# A nanobody against a polyhydroxyalkanoic acid system protein

The target is a polyhydroxyalkanoic acid system family protein from Gammaproteobacteria, possibly a single domain of it.

Target sequence: MPSIDIRHAHKKPLKEAKEKVTDVAKEIAKKFDLTYGWEGNVLHFERSGVNGKIALAKNEVHVTAELGFLLSMLKPAVESEIRKRLDQHFGTA

The binder is a nanobody, numbered sequentially along its chain rather than by an antibody scheme.

Starting sequence: QVQLQESGGGLVQAGGSLRLSCAVSGIAVSDLNMYWYRQAPGKQRELVAIIFRSGYIPYADSAKGRFTISRDNTKNTVYLQMDNLKPEDTAVYYCNAQRYFDTYWGQGTQVTVSS

The site on the target spans a helix end and what follows it (Lys30 to Thr35), a strand running into a loop (Glu46 to Ser48), and a hydrophobic loop and helix (Phe69 to Ala77). All structures and binding effects here are computed, not measured. Each step edits the incumbent, the best design so far.

## The CDR loops

When N33K+F101T is introduced, in CDR1 and CDR3, the predicted complex is weaker. Neither this variant nor the start settles into a reliable pose, so the comparison is uncertain and neither edit can be singled out.

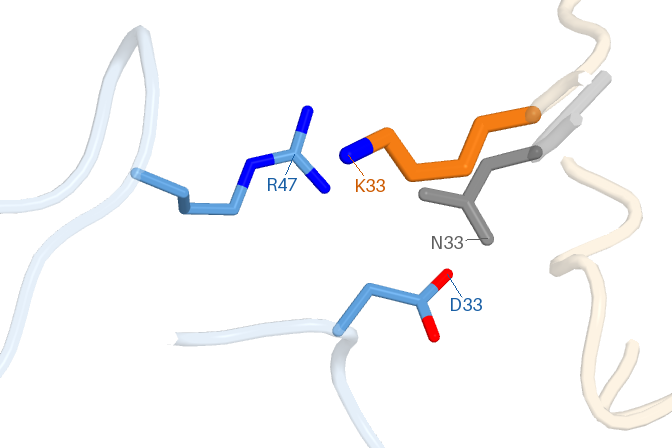
N33K beside target Asp33 and Arg47, with the old side chain gray, the new one orange and target residues blue. Throughout, dashed lines are the polar contacts of just the one model drawn; the text goes by what most predictions agree on, which may be fewer bonds.

The model says F52Y, in CDR2, weakens the interface. The binder's placement is again uncertain before and after, so there are no dependable contacts to explain the added hydroxyl's effect.

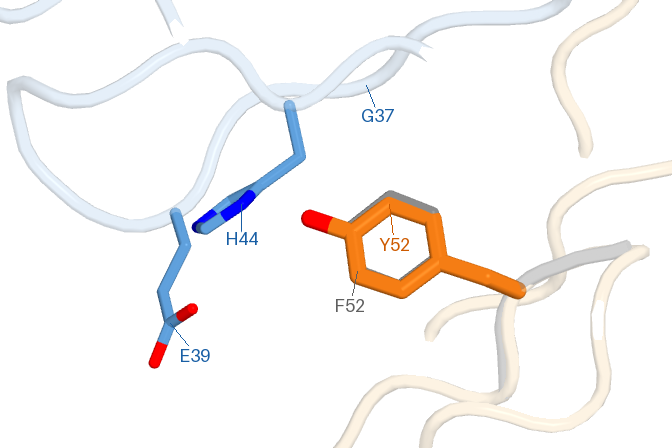
F52Y, with the old binder laid onto the new pose near target Gly37, Glu39 and His44.

The predicted interaction benefits greatly from N33A. A credible pose emerges, with binder Ala33 just brushing target Asp33 and Arg47. So light a contact suggests that the gain comes from removing a side chain that was in the way. This variant becomes the incumbent.

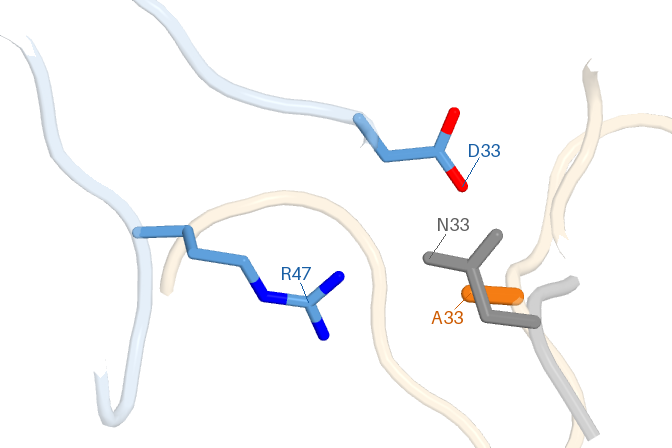
N33A beside target Asp33 and Arg47.

Carrying I50M, the binder is expected to attach far less firmly. Both side chains at this CDR2 position rest on target Leu74, so the contacts do not explain the drop. Perhaps branched isoleucine holds a shape that flexible methionine cannot. The edit is discarded.

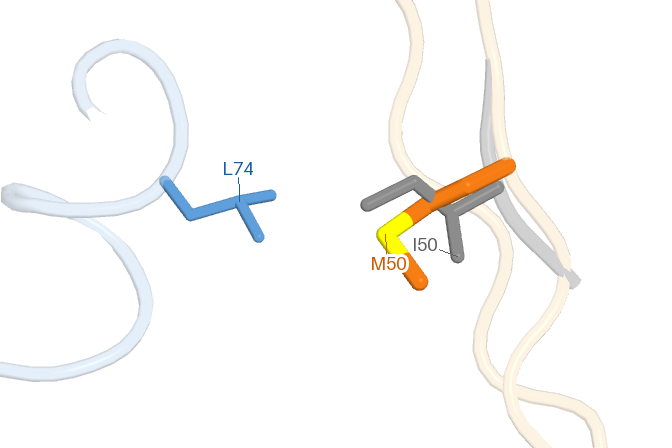
I50M against target Leu74.

With F101Y, the modelled complex is weaker. Binder Phe101 lies against target Glu46 and Arg47, whereas tyrosine trades that packing for a hydrogen bond to Glu46. An exposed hydrogen bond competes with water and apparently does not repay the loss, so phenylalanine stays.

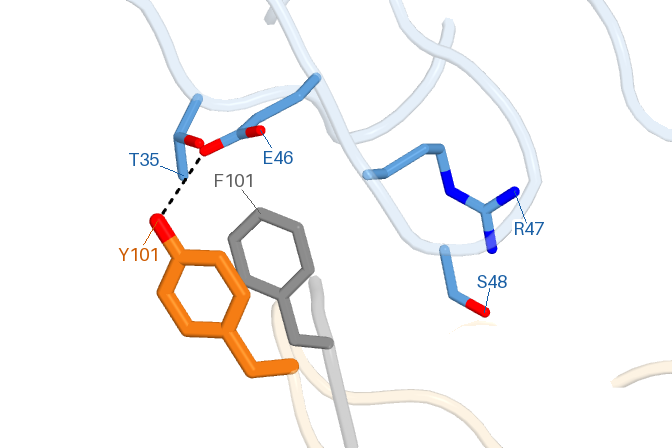
F101Y among target Thr35, Glu46, Arg47 and Ser48.

The model says F52Y+Y100D weakens the interface. Tyr52 keeps phenylalanine's contacts with target Phe32 and Asp33 but loses Leu74. In CDR3, Tyr100 covers target Asp33, Leu34 and Thr35 and makes a backbone-to-backbone hydrogen bond with Ser48; aspartate gives these up and only grazes the surface. Either edit could be responsible, and neither is kept.

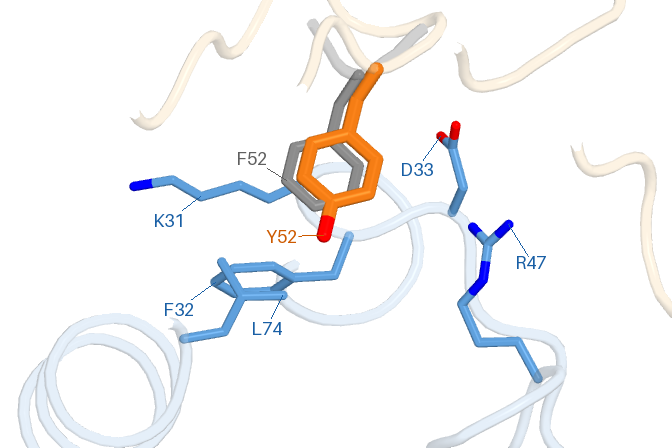
F52Y with target Lys31, Phe32, Asp33, Arg47 and Leu74.

## Around the target's helices and Ser48

The computed interaction is essentially unaffected by P58F, in CDR2. Proline touches target Leu74, while phenylalanine also reaches Met73 and Ala77, and binder Ala60 meets Met73. However, framework Arg45 and Leu47 lose target Leu70 and Met73 respectively. The changes plausibly cancel, and the incumbent stands.

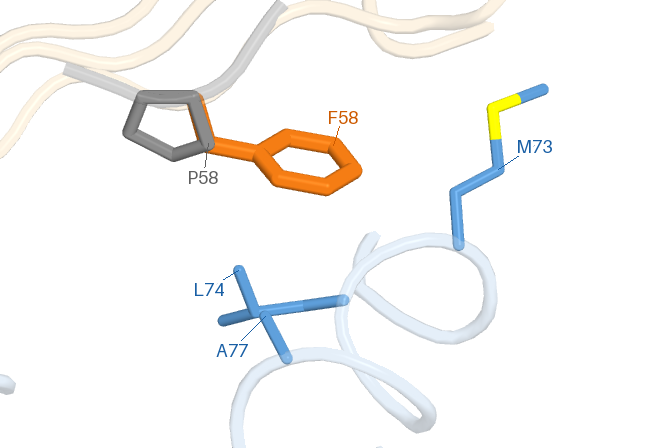
P58F against target Met73, Leu74 and Ala77.

Carrying Y59F, the binder is predicted to attach far less firmly. Binder Tyr59 hardly reaches target Met73, while phenylalanine packs against both Met73 and Leu74. Yet framework Arg45 and Trp105 leave target Leu70, and binder Ser54 loses its hydrogen bond to the Lys31 backbone. The hydroxyl may help set the binder's overall seating, and Tyr59 remains.

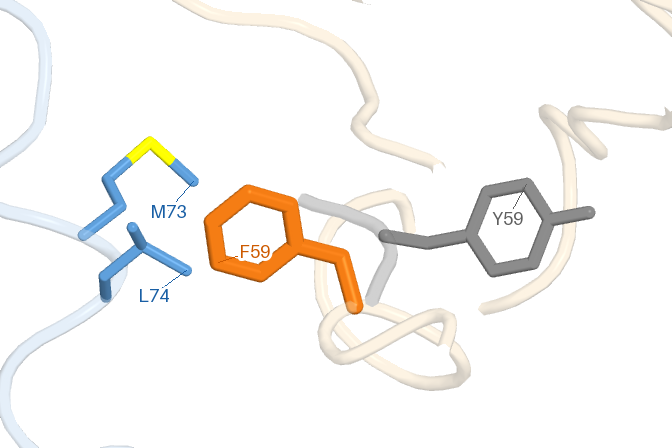
Y59F beside target Met73 and Leu74.

When Y100G is introduced, the predicted complex is about as tight. The ring's contacts with target Asp33, Leu34 and Thr35 vanish, but the backbone hydrogen bond with Ser48 survives. Binder Phe101 gains Ser48 while Trp105 loses Leu70. The main chain seems to matter more than the ring here, though without a gain the edit is not adopted.

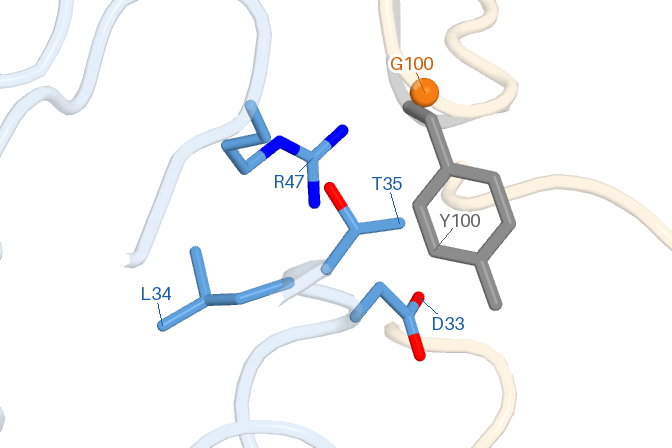
Y100G with target Asp33, Leu34, Thr35 and Arg47.

## The surface near target Lys31 and Asp33

The model says S54D, in CDR2, weakens the interface, so it is dropped. Serine nestles against target Lys31 and hydrogen-bonds to its backbone; aspartate scarcely touches it. Binder Phe52 and the Arg53 backbone also lose target Asp33, and Arg45 loses Leu70. Despite the nearby lysines, the spot probably needs a small hydrogen-bond donor, which a carboxylate is not.

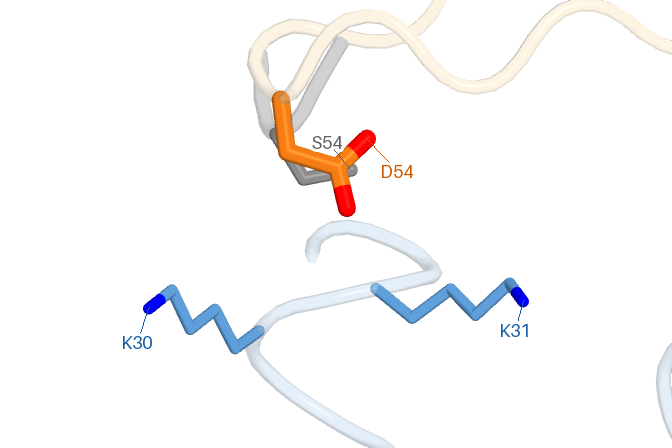
S54D near target Lys30 and Lys31.

The predicted interaction benefits from A28T+A33S, both in CDR1, and this becomes the incumbent. Position 28 makes no lasting contact either way, while binder Ser33 turns alanine's glancing touch into a hydrogen bond with target Asp33. Binder Tyr56 gains Ala77 and Phe101 gains Ser48, although Phe52 and the Arg53 backbone lose Asp33, and Arg45 loses Leu70. The serine is the likelier cause, but it is not tested alone.

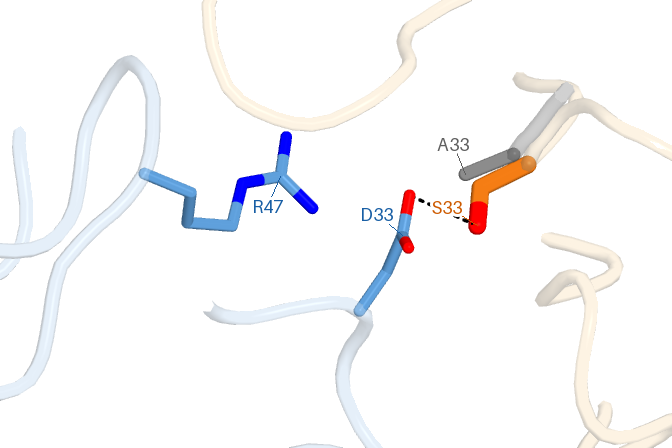
A33S beside target Asp33 and Arg47.

## CDR2 from position 56 onward

Carrying Y56H, the binder is expected to attach far less firmly. Tyrosine bridges the target's helices, touching Lys31, Phe32 and Ala77; with histidine, no reliable pose remains. The smaller, more polar ring presumably covers this greasy surface poorly. The incumbent holds.

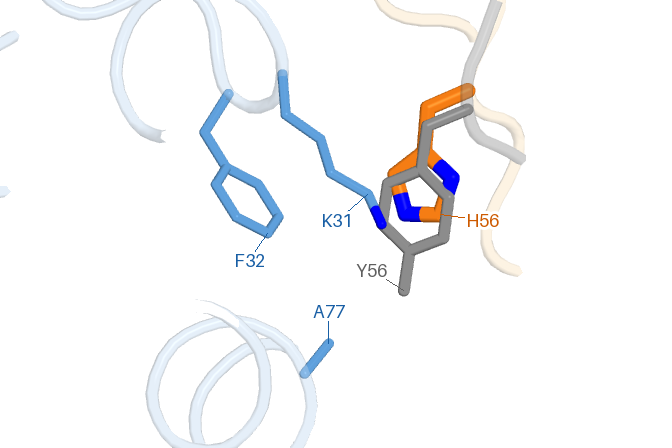
Y56H with target Lys31, Phe32 and Ala77.

With Y59P, the modelled complex is much weaker. The faint contact with target Met73 disappears, binder Ser54 stops packing on Lys31, and Tyr56 leaves Ala77. Binder Ser62 picks up Met73 and Gln98 picks up Arg47, without rescuing the edit. Proline may distort the backbone that supports CDR2.

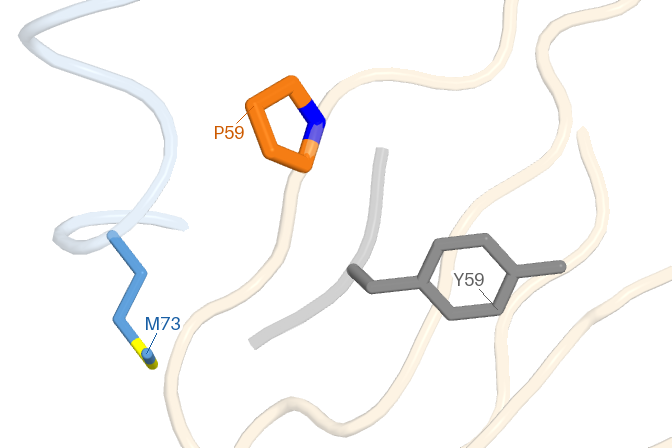
Y59P near target Met73.

The model says L32Y+Y56F leaves the interface about as strong, so the incumbent stays. Binder position 32, in CDR1, has no stable contact either way. Phe56 retains target Lys31, Phe32 and Ala77, and framework Tyr37 gains a hydrogen bond to the Leu70 backbone. Taken with the histidine result, this suggests that position 56 needs its six-membered ring more than its hydroxyl.

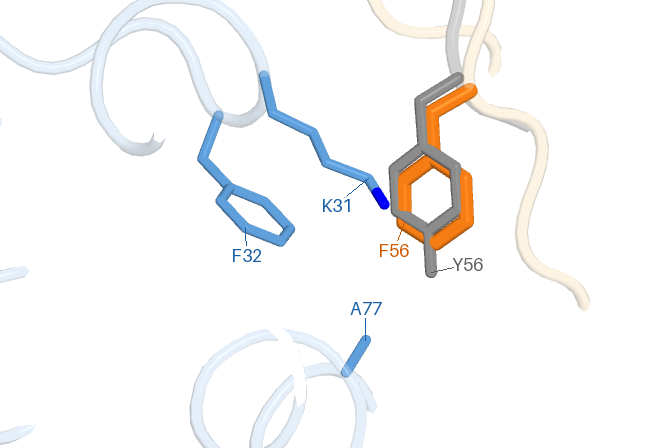
Y56F against target Lys31, Phe32 and Ala77.

The predicted interaction suffers badly with Y59E, which is rejected. Glutamate makes no lasting contact, and binder Ser54 and Tyr56 again lose their packing on Lys31 and Ala77, though Leu47 gains target Leu74 and Gln98 gains Arg47. Since even phenylalanine fares poorly, Tyr59 probably has a structural role that its slight target contact does not reveal.

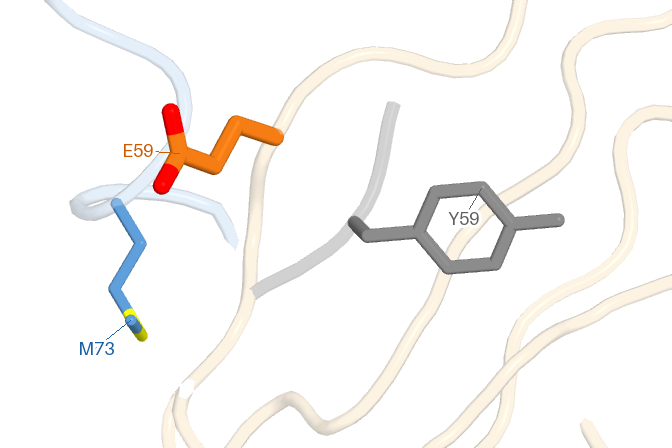
Y59E near target Met73.

## CDR3 and the target's strand

Carrying R99K, the binder is predicted to attach with about equal firmness. Arginine only skims target Asp33, and lysine has no persistent contact. Binder Phe52 and the Arg53 backbone regain Asp33 and Gln98 meets Arg47, while Tyr56 loses Ala77 and Phe101 loses Ser48. This looks like an even exchange, and Arg99 stays.

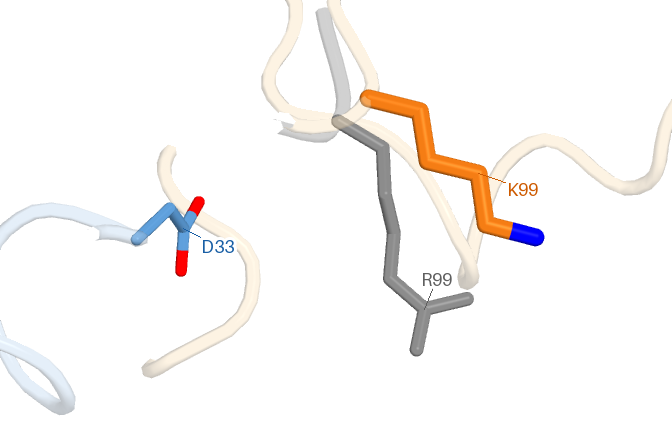
R99K near target Asp33.

When F101K is introduced, the computed complex is weaker. Phenylalanine lies across target Glu46, Arg47 and Ser48, whereas lysine holds on to nothing, not even the glutamate. Binder Gln98 gains Arg47, but Tyr100 loses its backbone bond with Ser48, and Ser54 and Tyr56 lose packing. The phenyl ring, which is retained, seems to steady this part of CDR3.

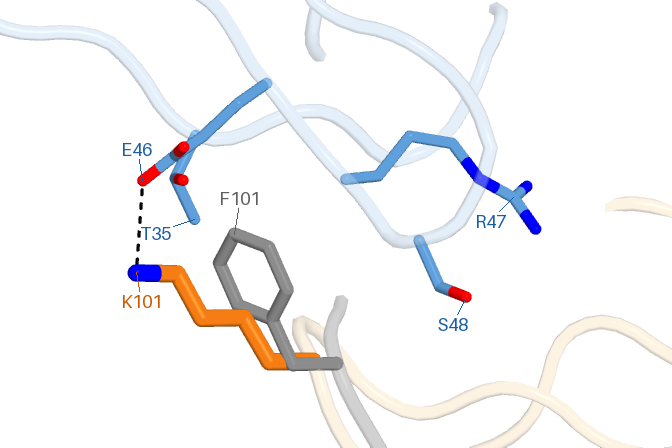
F101K with target Thr35, Glu46, Arg47 and Ser48.

The model says D102R strengthens the interface, making it the incumbent. Neither side chain touches the target steadily, but binder Gln98 gains Arg47 and Trp105 gains Leu70, while Tyr56 loses Ala77. The effect appears indirect, perhaps through loop shape or overall charge; the contacts do not settle which.

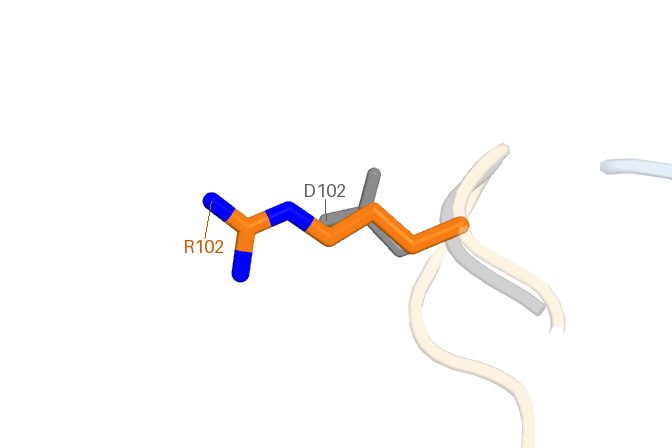
D102R, with no target residue close enough to be drawn.

The predicted interaction suffers greatly with Y100W+F101Y. Tryptophan still covers target Asp33, Leu34 and Thr35 but loses the backbone bond with Ser48, and Tyr101 is left grazing Glu46. F101Y alone was already unfavorable in an earlier background, so tryptophan's share is uncertain. Neither edit is kept.

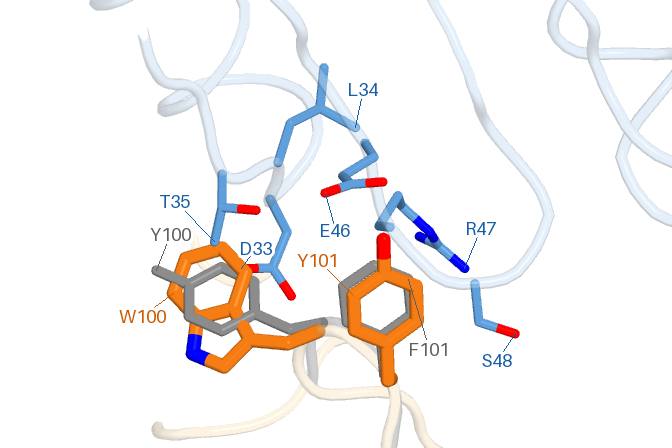
Y100W+F101Y among target Asp33, Leu34, Thr35, Glu46, Arg47 and Ser48.

## What the target wants

The best design carries A28T+N33S+D102R. It is predicted to bind far better than the start, and its interface is modelled with confidence.

Final sequence: QVQLQESGGGLVQAGGSLRLSCAVSGITVSDLSMYWYRQAPGKQRELVAIIFRSGYIPYADSAKGRFTISRDNTKNTVYLQMDNLKPEDTAVYYCNAQRYFRTYWGQGTQVTVSS

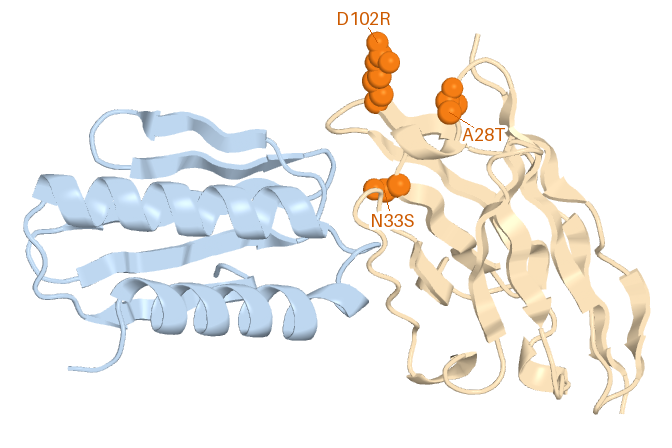
The final complex, with the target pale blue, the binder pale orange and side chains that differ from the start as orange spheres.

The predictions favor a small residue at binder position 33, with serine able to hydrogen-bond to target Asp33. In the final model, binder Arg53 and Arg99 form salt bridges with that aspartate, though lysine is tolerated at 99. Binder Tyr35 and Gln98 hydrogen-bond to target Arg47.

Over the target's helices, they favor hydrophobic cover from Ile50, Phe52, Pro58 and tyrosine or phenylalanine at 56, with Ser54 bonding to the Lys31 backbone. The framework extends this cover: Gln44 lies on target Phe69, Leu47 on Met73, and Tyr37, Arg45 and Trp105 on Leu70.

In CDR3, they favor Phe101 across target Glu46 to Ser48, an intact backbone bond from position 100 to Ser48, and arginine over aspartate at 102. They argue against replacing Tyr59, and against methionine at 50, aspartate at 54, histidine at 56, and tyrosine or lysine at 101. Extra local packing, as at 58 and 59, brings no predicted gain when contacts elsewhere give way.